Biochemist: The target is a bAvd-like domain-containing protein from the Patescibacteria group: MSITRKLVQTYKLWHEFLAKFPKHSKHTLGTKIDLLFLETIEFIVGANYTDKIEKIISLKRASVKLDLLKFFLQISWEVKSLDNKKYISLSEKLNEIGRMLGGWIKSIK

The starting binder is a nanobody, numbered sequentially along its chain: QVQLQESGGGLVQPGGSLRLSCAASGFTFGNYFMNWVRQAPGEGREWVSSIAPITGSTYYADSVKGRFTIARDNVKNTLYLLMDSLKSDDTAVYYCARSRVPPPEELYYFDSWGQGTQVTVSS

Structural biologist: Every structure and effect described here is computed, not measured.

Biochemist: The first step changes binder Ile54 to Arg, Arg100 to Leu and Phe110 to Val. Ile54 in CDR2 touches target Lys70 and Phe71. In CDR3, Arg100 touches target Ile88 and salt-bridges Glu92, while Phe110 has no steady contact. Is this bad news for binding?

Structural biologist: No, it's predicted to be good news, and this becomes the running best. Arg54 keeps both neighbours, despite Lys70's like charge, and hydrogen-bonds to target Gln74. Leu100 lies against target Ile88, Ser91 and Glu92. That packing may outweigh the lost salt bridge, but no replacement can be credited alone.

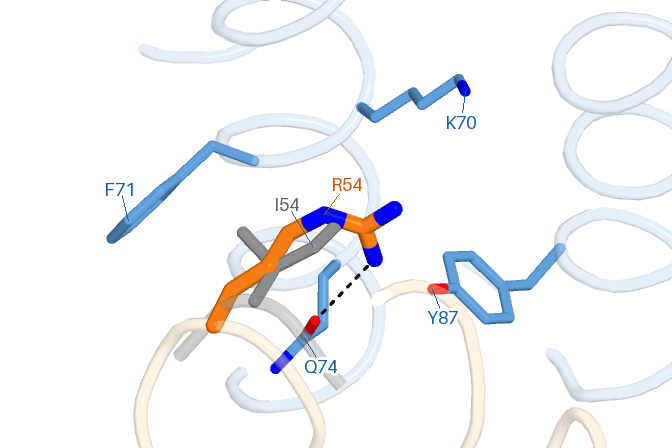
Binder Ile54 to Arg, with the old side chain gray, the new one orange, and target Lys70, Phe71, Gln74 and Tyr87 blue. Dashes in these pictures mark polar contacts in a single prediction; the text counts only contacts that most of the models share.

Biochemist: Binder Ala52 in CDR2 grazes target Gln74 and Glu78. Will Ala52 to Lys let the binder engage more strongly?

Structural biologist: No, far less strongly in the prediction, with no reliable pose. Lysine is probably too long for this space.

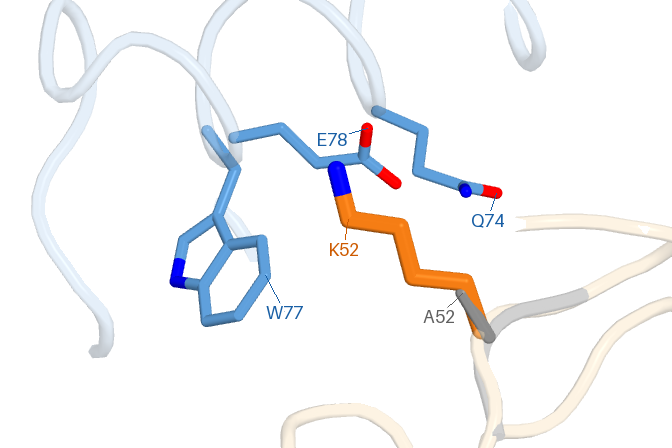
Binder Ala52 to Lys, overlaid on the earlier pose, with target Gln74, Trp77 and Glu78.

Biochemist: Binder Tyr108 in CDR3 has no lasting target contact. So if I introduce Tyr108 to Ser, does binding go down?

Structural biologist: No, predicted binding goes up, and Ser108 is kept. Serine makes no lasting contact either, so the contacts don't explain the gain.

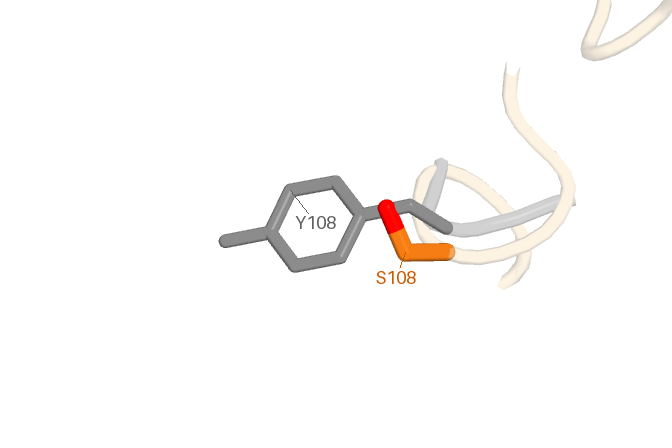
Binder Tyr108 to Ser, with no target residue close enough to draw.

Biochemist: Binder Asp111 in CDR3 also lies off the interface. Does Asp111 to Asn make the association less stable?

Structural biologist: No, modelled stability is about the same, and Asp111 stays. Asparagine also finds no partner, suggesting this charge matters little.

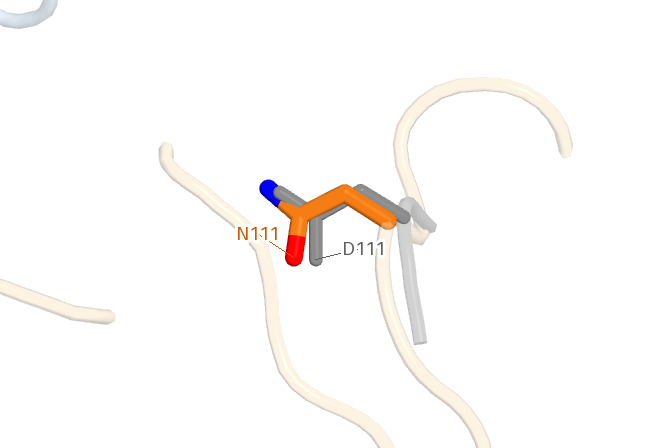
Binder Asp111 to Asn, with no target residue nearby.

Biochemist: Binder Tyr32 in CDR1 brushes target Asn95, Ser57 in CDR2 hydrogen-bonds to target Glu78, and Tyr109 in CDR3 rests on target Asn84 and Ile88. If we change Tyr32 to Asp, Ser57 to Thr and Tyr109 to Asn, do we lose affinity?

Structural biologist: Yes, predicted affinity falls sharply, and no trustworthy pose emerges. Losing two aromatic rings may contribute, but this step cannot separate the effects.

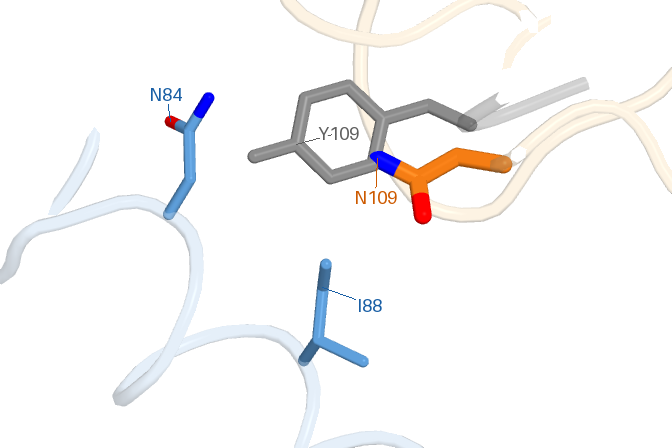
Binder Tyr109 to Asn, with target Asn84 and Ile88.

Biochemist: Binder Arg54 touches target Lys70, Phe71 and Gln74, Ser57 bonds to target Glu78, and Leu100 covers target Ile88, Ser91 and Glu92. Are Arg54 to Lys, Ser57 to Asn and Leu100 to Tyr bad news for binding?

Structural biologist: Yes, very bad news in the prediction. The binder cannot be placed confidently, perhaps because three contact points change at once.

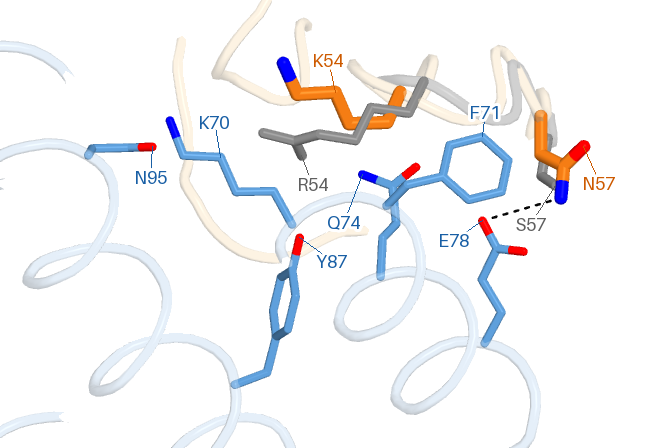
Binder Arg54 to Lys and Ser57 to Asn, with target Lys70, Phe71, Gln74 and Glu78.

Biochemist: Binder Tyr32 only skims target Asn95. Will Tyr32 to Val let the binder engage more strongly?

Structural biologist: No, it's expected to engage far less strongly. Valine makes no steady contact, binder Asn31 loses its hydrogen bond and packing with target Asn95, and binder Leu100 leaves target Ser91. The ring probably supports the loops that make those contacts.

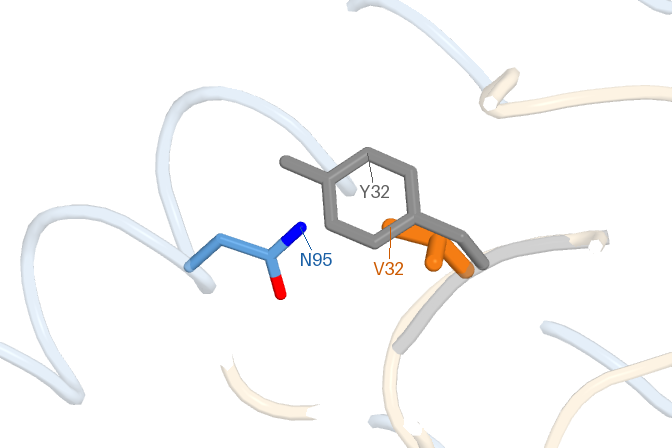
Binder Tyr32 to Val, with target Asn95.

Biochemist: Back at binder Ala52, lightly touching target Gln74 and Glu78, does Ala52 to Gln make the association less stable?

Structural biologist: Yes, the modelled association becomes less stable. Glutamine packs against Glu78 and hydrogen-bonds to it, but binder Thr55 loses its own bond to Glu78, and binder Pro53 leaves Gln74. As with lysine, a longer side chain seems to crowd the loop.

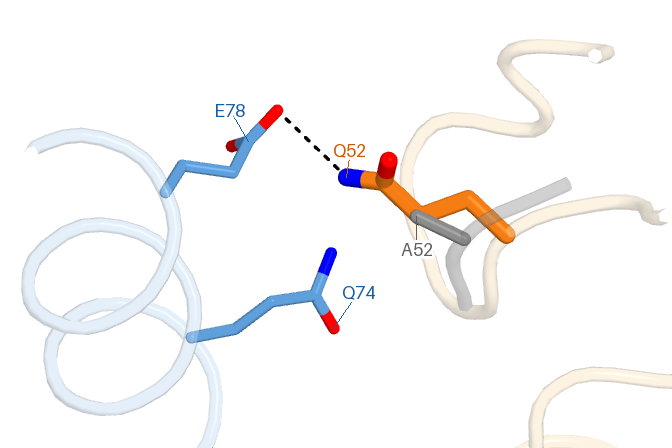
Binder Ala52 to Gln, with target Gln74 and Glu78.

Biochemist: Binder Tyr109 leans on target Asn84 and Ile88. If we change Tyr109 to Ser, do we lose affinity?

Structural biologist: Yes, computed affinity falls steeply. Serine holds neither contact, probably because it is too short to cover the nonpolar Ile88.

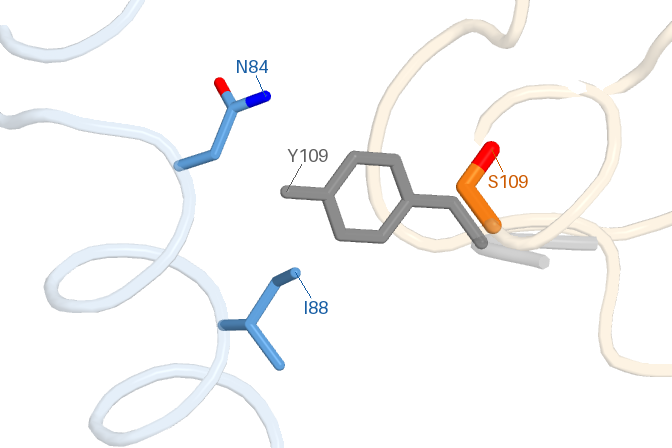
Binder Tyr109 to Ser, with target Asn84 and Ile88.

Biochemist: Binder Phe33 in CDR1 and Pro102 in CDR3 sit against target Trp77, and Arg54 against target Lys70, Phe71 and Gln74. Are Phe33 to Tyr, Arg54 to Tyr and Pro102 to Ser bad news for binding?

Structural biologist: Yes, predicted binding is far worse, without a dependable pose. Added hydroxyls may spoil the nonpolar packing around Trp77, though no replacement is isolated here.

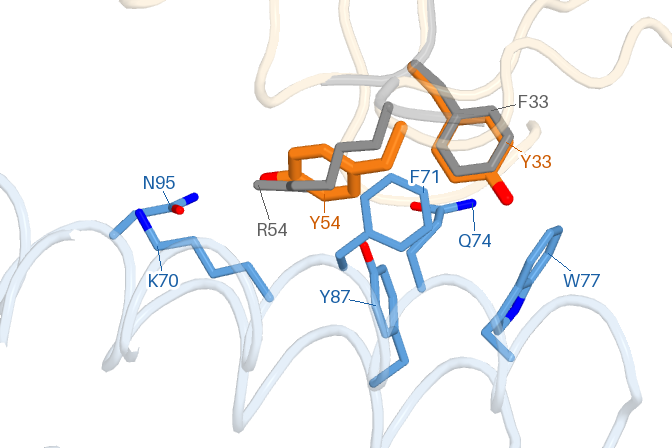
Binder Arg54 to Tyr and Phe33 to Tyr, overlaid on the earlier pose, with target Lys70, Phe71, Gln74 and Trp77.

Biochemist: Binder Val101 in CDR3 nestles among target Trp77, Asn84, Tyr87 and Ile88. Will Val101 to Thr let the binder engage more strongly?

Structural biologist: No, far less strongly, as modelled. Threonine retains only Tyr87 and Ile88, and binder Leu100 loses target Ser91. Threonine is nearly valine's shape, so the likely cost is a hydroxyl in a largely hydrophobic site.

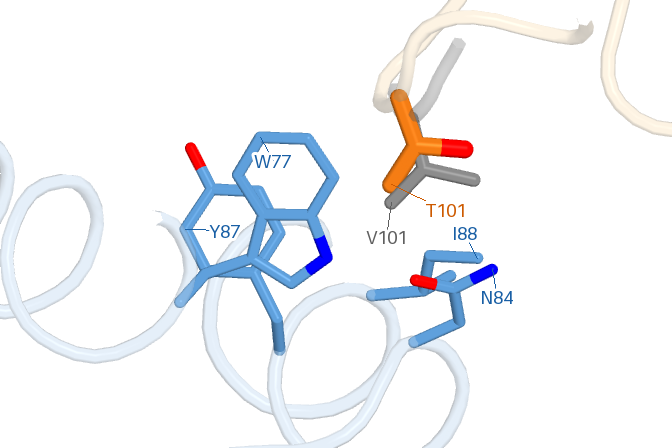
Binder Val101 to Thr, with target Trp77, Asn84, Tyr87 and Ile88.

Biochemist: Binder Pro104 in CDR3 has no regular target partner. So if I introduce Pro104 to Arg, does binding go down?

Structural biologist: No, it's predicted to go up, and Arg104 joins the running best. Arginine has no regular partner either, but binder Tyr59 now meets target Trp77. The benefit may be indirect, through a change in loop shape.

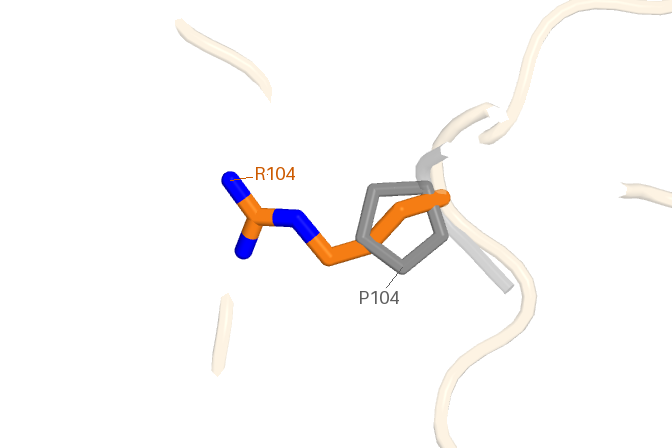
Binder Pro104 to Arg, with no target residue in range.

Biochemist: Binder Leu100 contacts target Ile88, Ser91 and Glu92. Does Leu100 to Lys make the association less stable?

Structural biologist: Yes, much less stable in the prediction. Lysine keeps Ile88 and salt-bridges Glu92, but loses Ser91, while binder Phe33 loses a contact with target Gln74. Nonpolar packing appears to be worth more here than pairing charges.

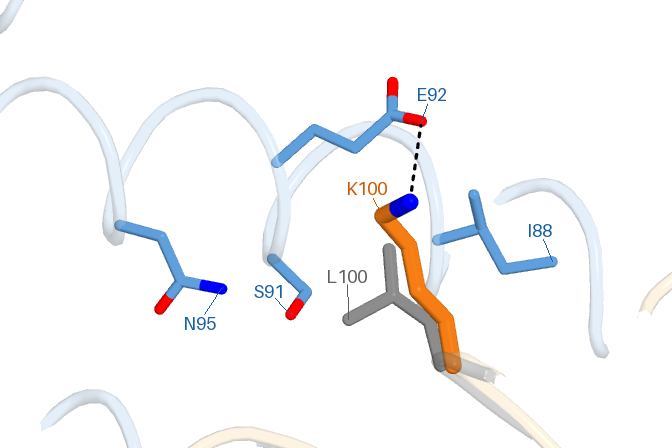
Binder Leu100 to Lys, with target Ile88, Ser91, Glu92 and Asn95.

Biochemist: Binder Pro102 lies against target Trp77. If we change Pro102 to Leu, do we lose affinity?

Structural biologist: Yes, expected affinity falls greatly, and the pose becomes uncertain. Leucine is also nonpolar, so proline's compact ring or rigid backbone probably matters.

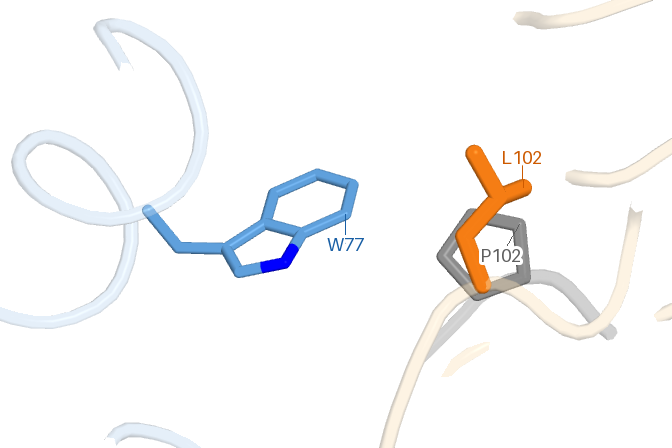
Binder Pro102 to Leu, overlaid on the earlier pose, with target Trp77.

Biochemist: Binder Arg54 now touches target Phe71 and the similarly charged Lys70. Is Arg54 to Tyr alone bad news for binding?

Structural biologist: No, it's predicted to be neither good nor bad, so Arg54 stays. Tyrosine keeps both contacts, removes the like charge, and adds packing and a backbone hydrogen bond with target Gln74. This tolerance suggests that the earlier combination containing Tyr54 suffered from changing binder Phe33, Pro102 or both.

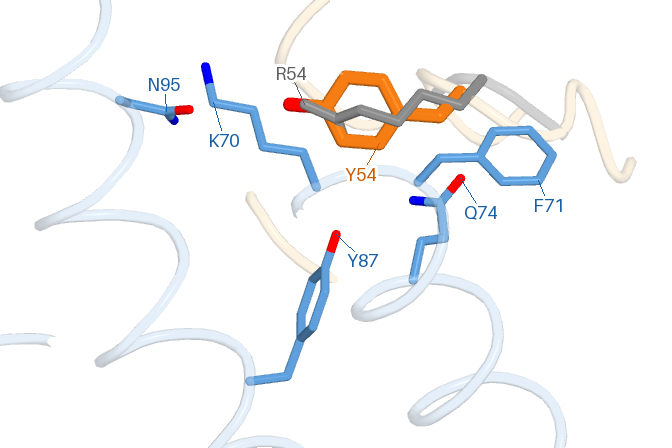
Binder Arg54 to Tyr, with target Lys70, Phe71 and Gln74.

Biochemist: Binder Arg54 rests on target Lys70 and Phe71, while binder Ser108 and Val110 lack steady contacts. If I introduce Arg54 to Phe, Ser108 to Asp and Val110 to Leu, does binding go down?

Structural biologist: Yes, computed binding drops. Phenylalanine makes the same contacts as tyrosine, and the other two remain off the interface, so the contacts leave the drop unexplained.

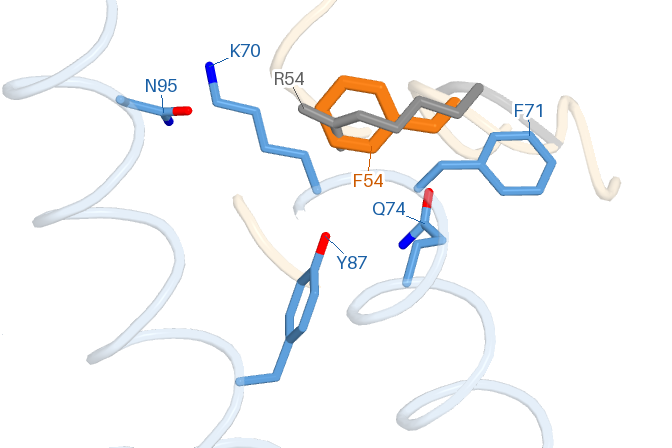
Binder Arg54 to Phe, with target Lys70, Phe71 and Gln74.

Biochemist: Binder Ser57 bonds to target Glu78, Leu100 meets target Ile88, Ser91 and Glu92, and Val101 meets target Trp77, Asn84, Tyr87 and Ile88. Do Ser57 to Thr, Leu100 to His and Val101 to Thr make the association less stable?

Structural biologist: Yes, the predicted association becomes far less stable. Thr57 only grazes Glu78, although His100 and Thr101 keep their neighbours and histidine hydrogen-bonds to Ser91. Thr101 is costly alone and could account for much of the loss.

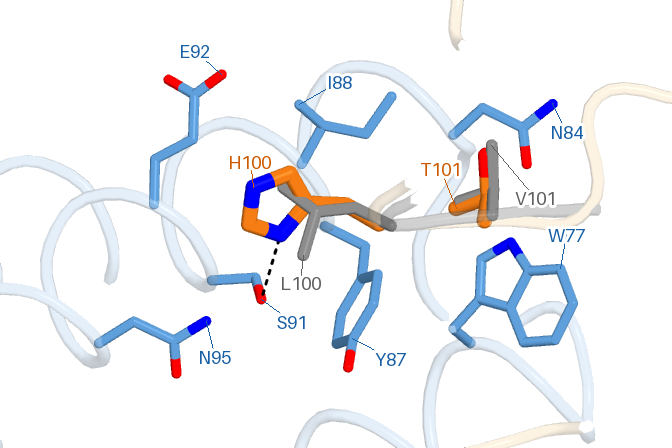
Binder Leu100 to His and Val101 to Thr, with target Trp77, Tyr87, Ile88, Ser91 and Glu92.

Biochemist: Which design is best overall?

Structural biologist: The one carrying Ile54 to Arg, Arg100 to Leu, Pro104 to Arg, Tyr108 to Ser and Phe110 to Val. Its interface is confidently modelled, and it is predicted to bind far better than the start: QVQLQESGGGLVQPGGSLRLSCAASGFTFGNYFMNWVRQAPGEGREWVSSIAPRTGSTYYADSVKGRFTIARDNVKNTLYLLMDSLKSDDTAVYYCARSLVPPREELSYVDSWGQGTQVTVSS

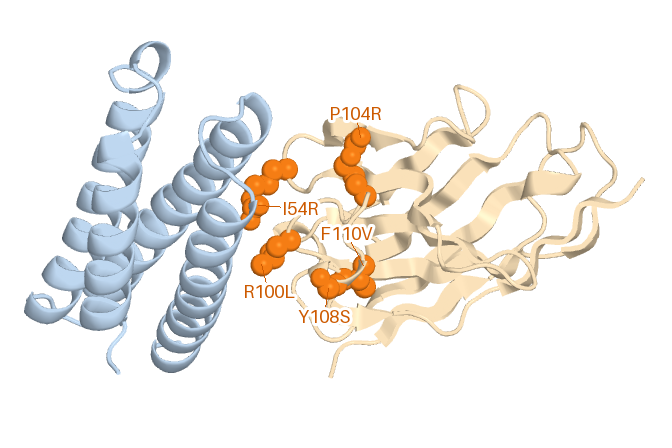
The final complex, with the target pale blue, the binder pale orange and side chains that differ from the start as orange spheres.

Biochemist: What does this target want from a binder?

Structural biologist: The predictions favor nonpolar packing on the target's helices around Trp77, Tyr87 and Ile88. The binder supplies it with leucine at 100, valine at 101, proline at 102 and an aromatic ring at 109, joined by Phe33 and Tyr59. Its small polar residues provide hydrogen bonds: Thr55 and Ser57 to target Glu78, and Asn31 to target Asn95, apparently supported by binder Tyr32.

They also favor keeping binder position 52 small, while 54 accepts arginine or tyrosine. Arg104 and Ser108 help without steady target contact. They disfavor shrinking Tyr32 or Tyr109, replacing Pro102, or putting a hydroxyl at 101 or lysine at 100. An added hydrogen bond or salt bridge does not seem to repay disturbed packing here.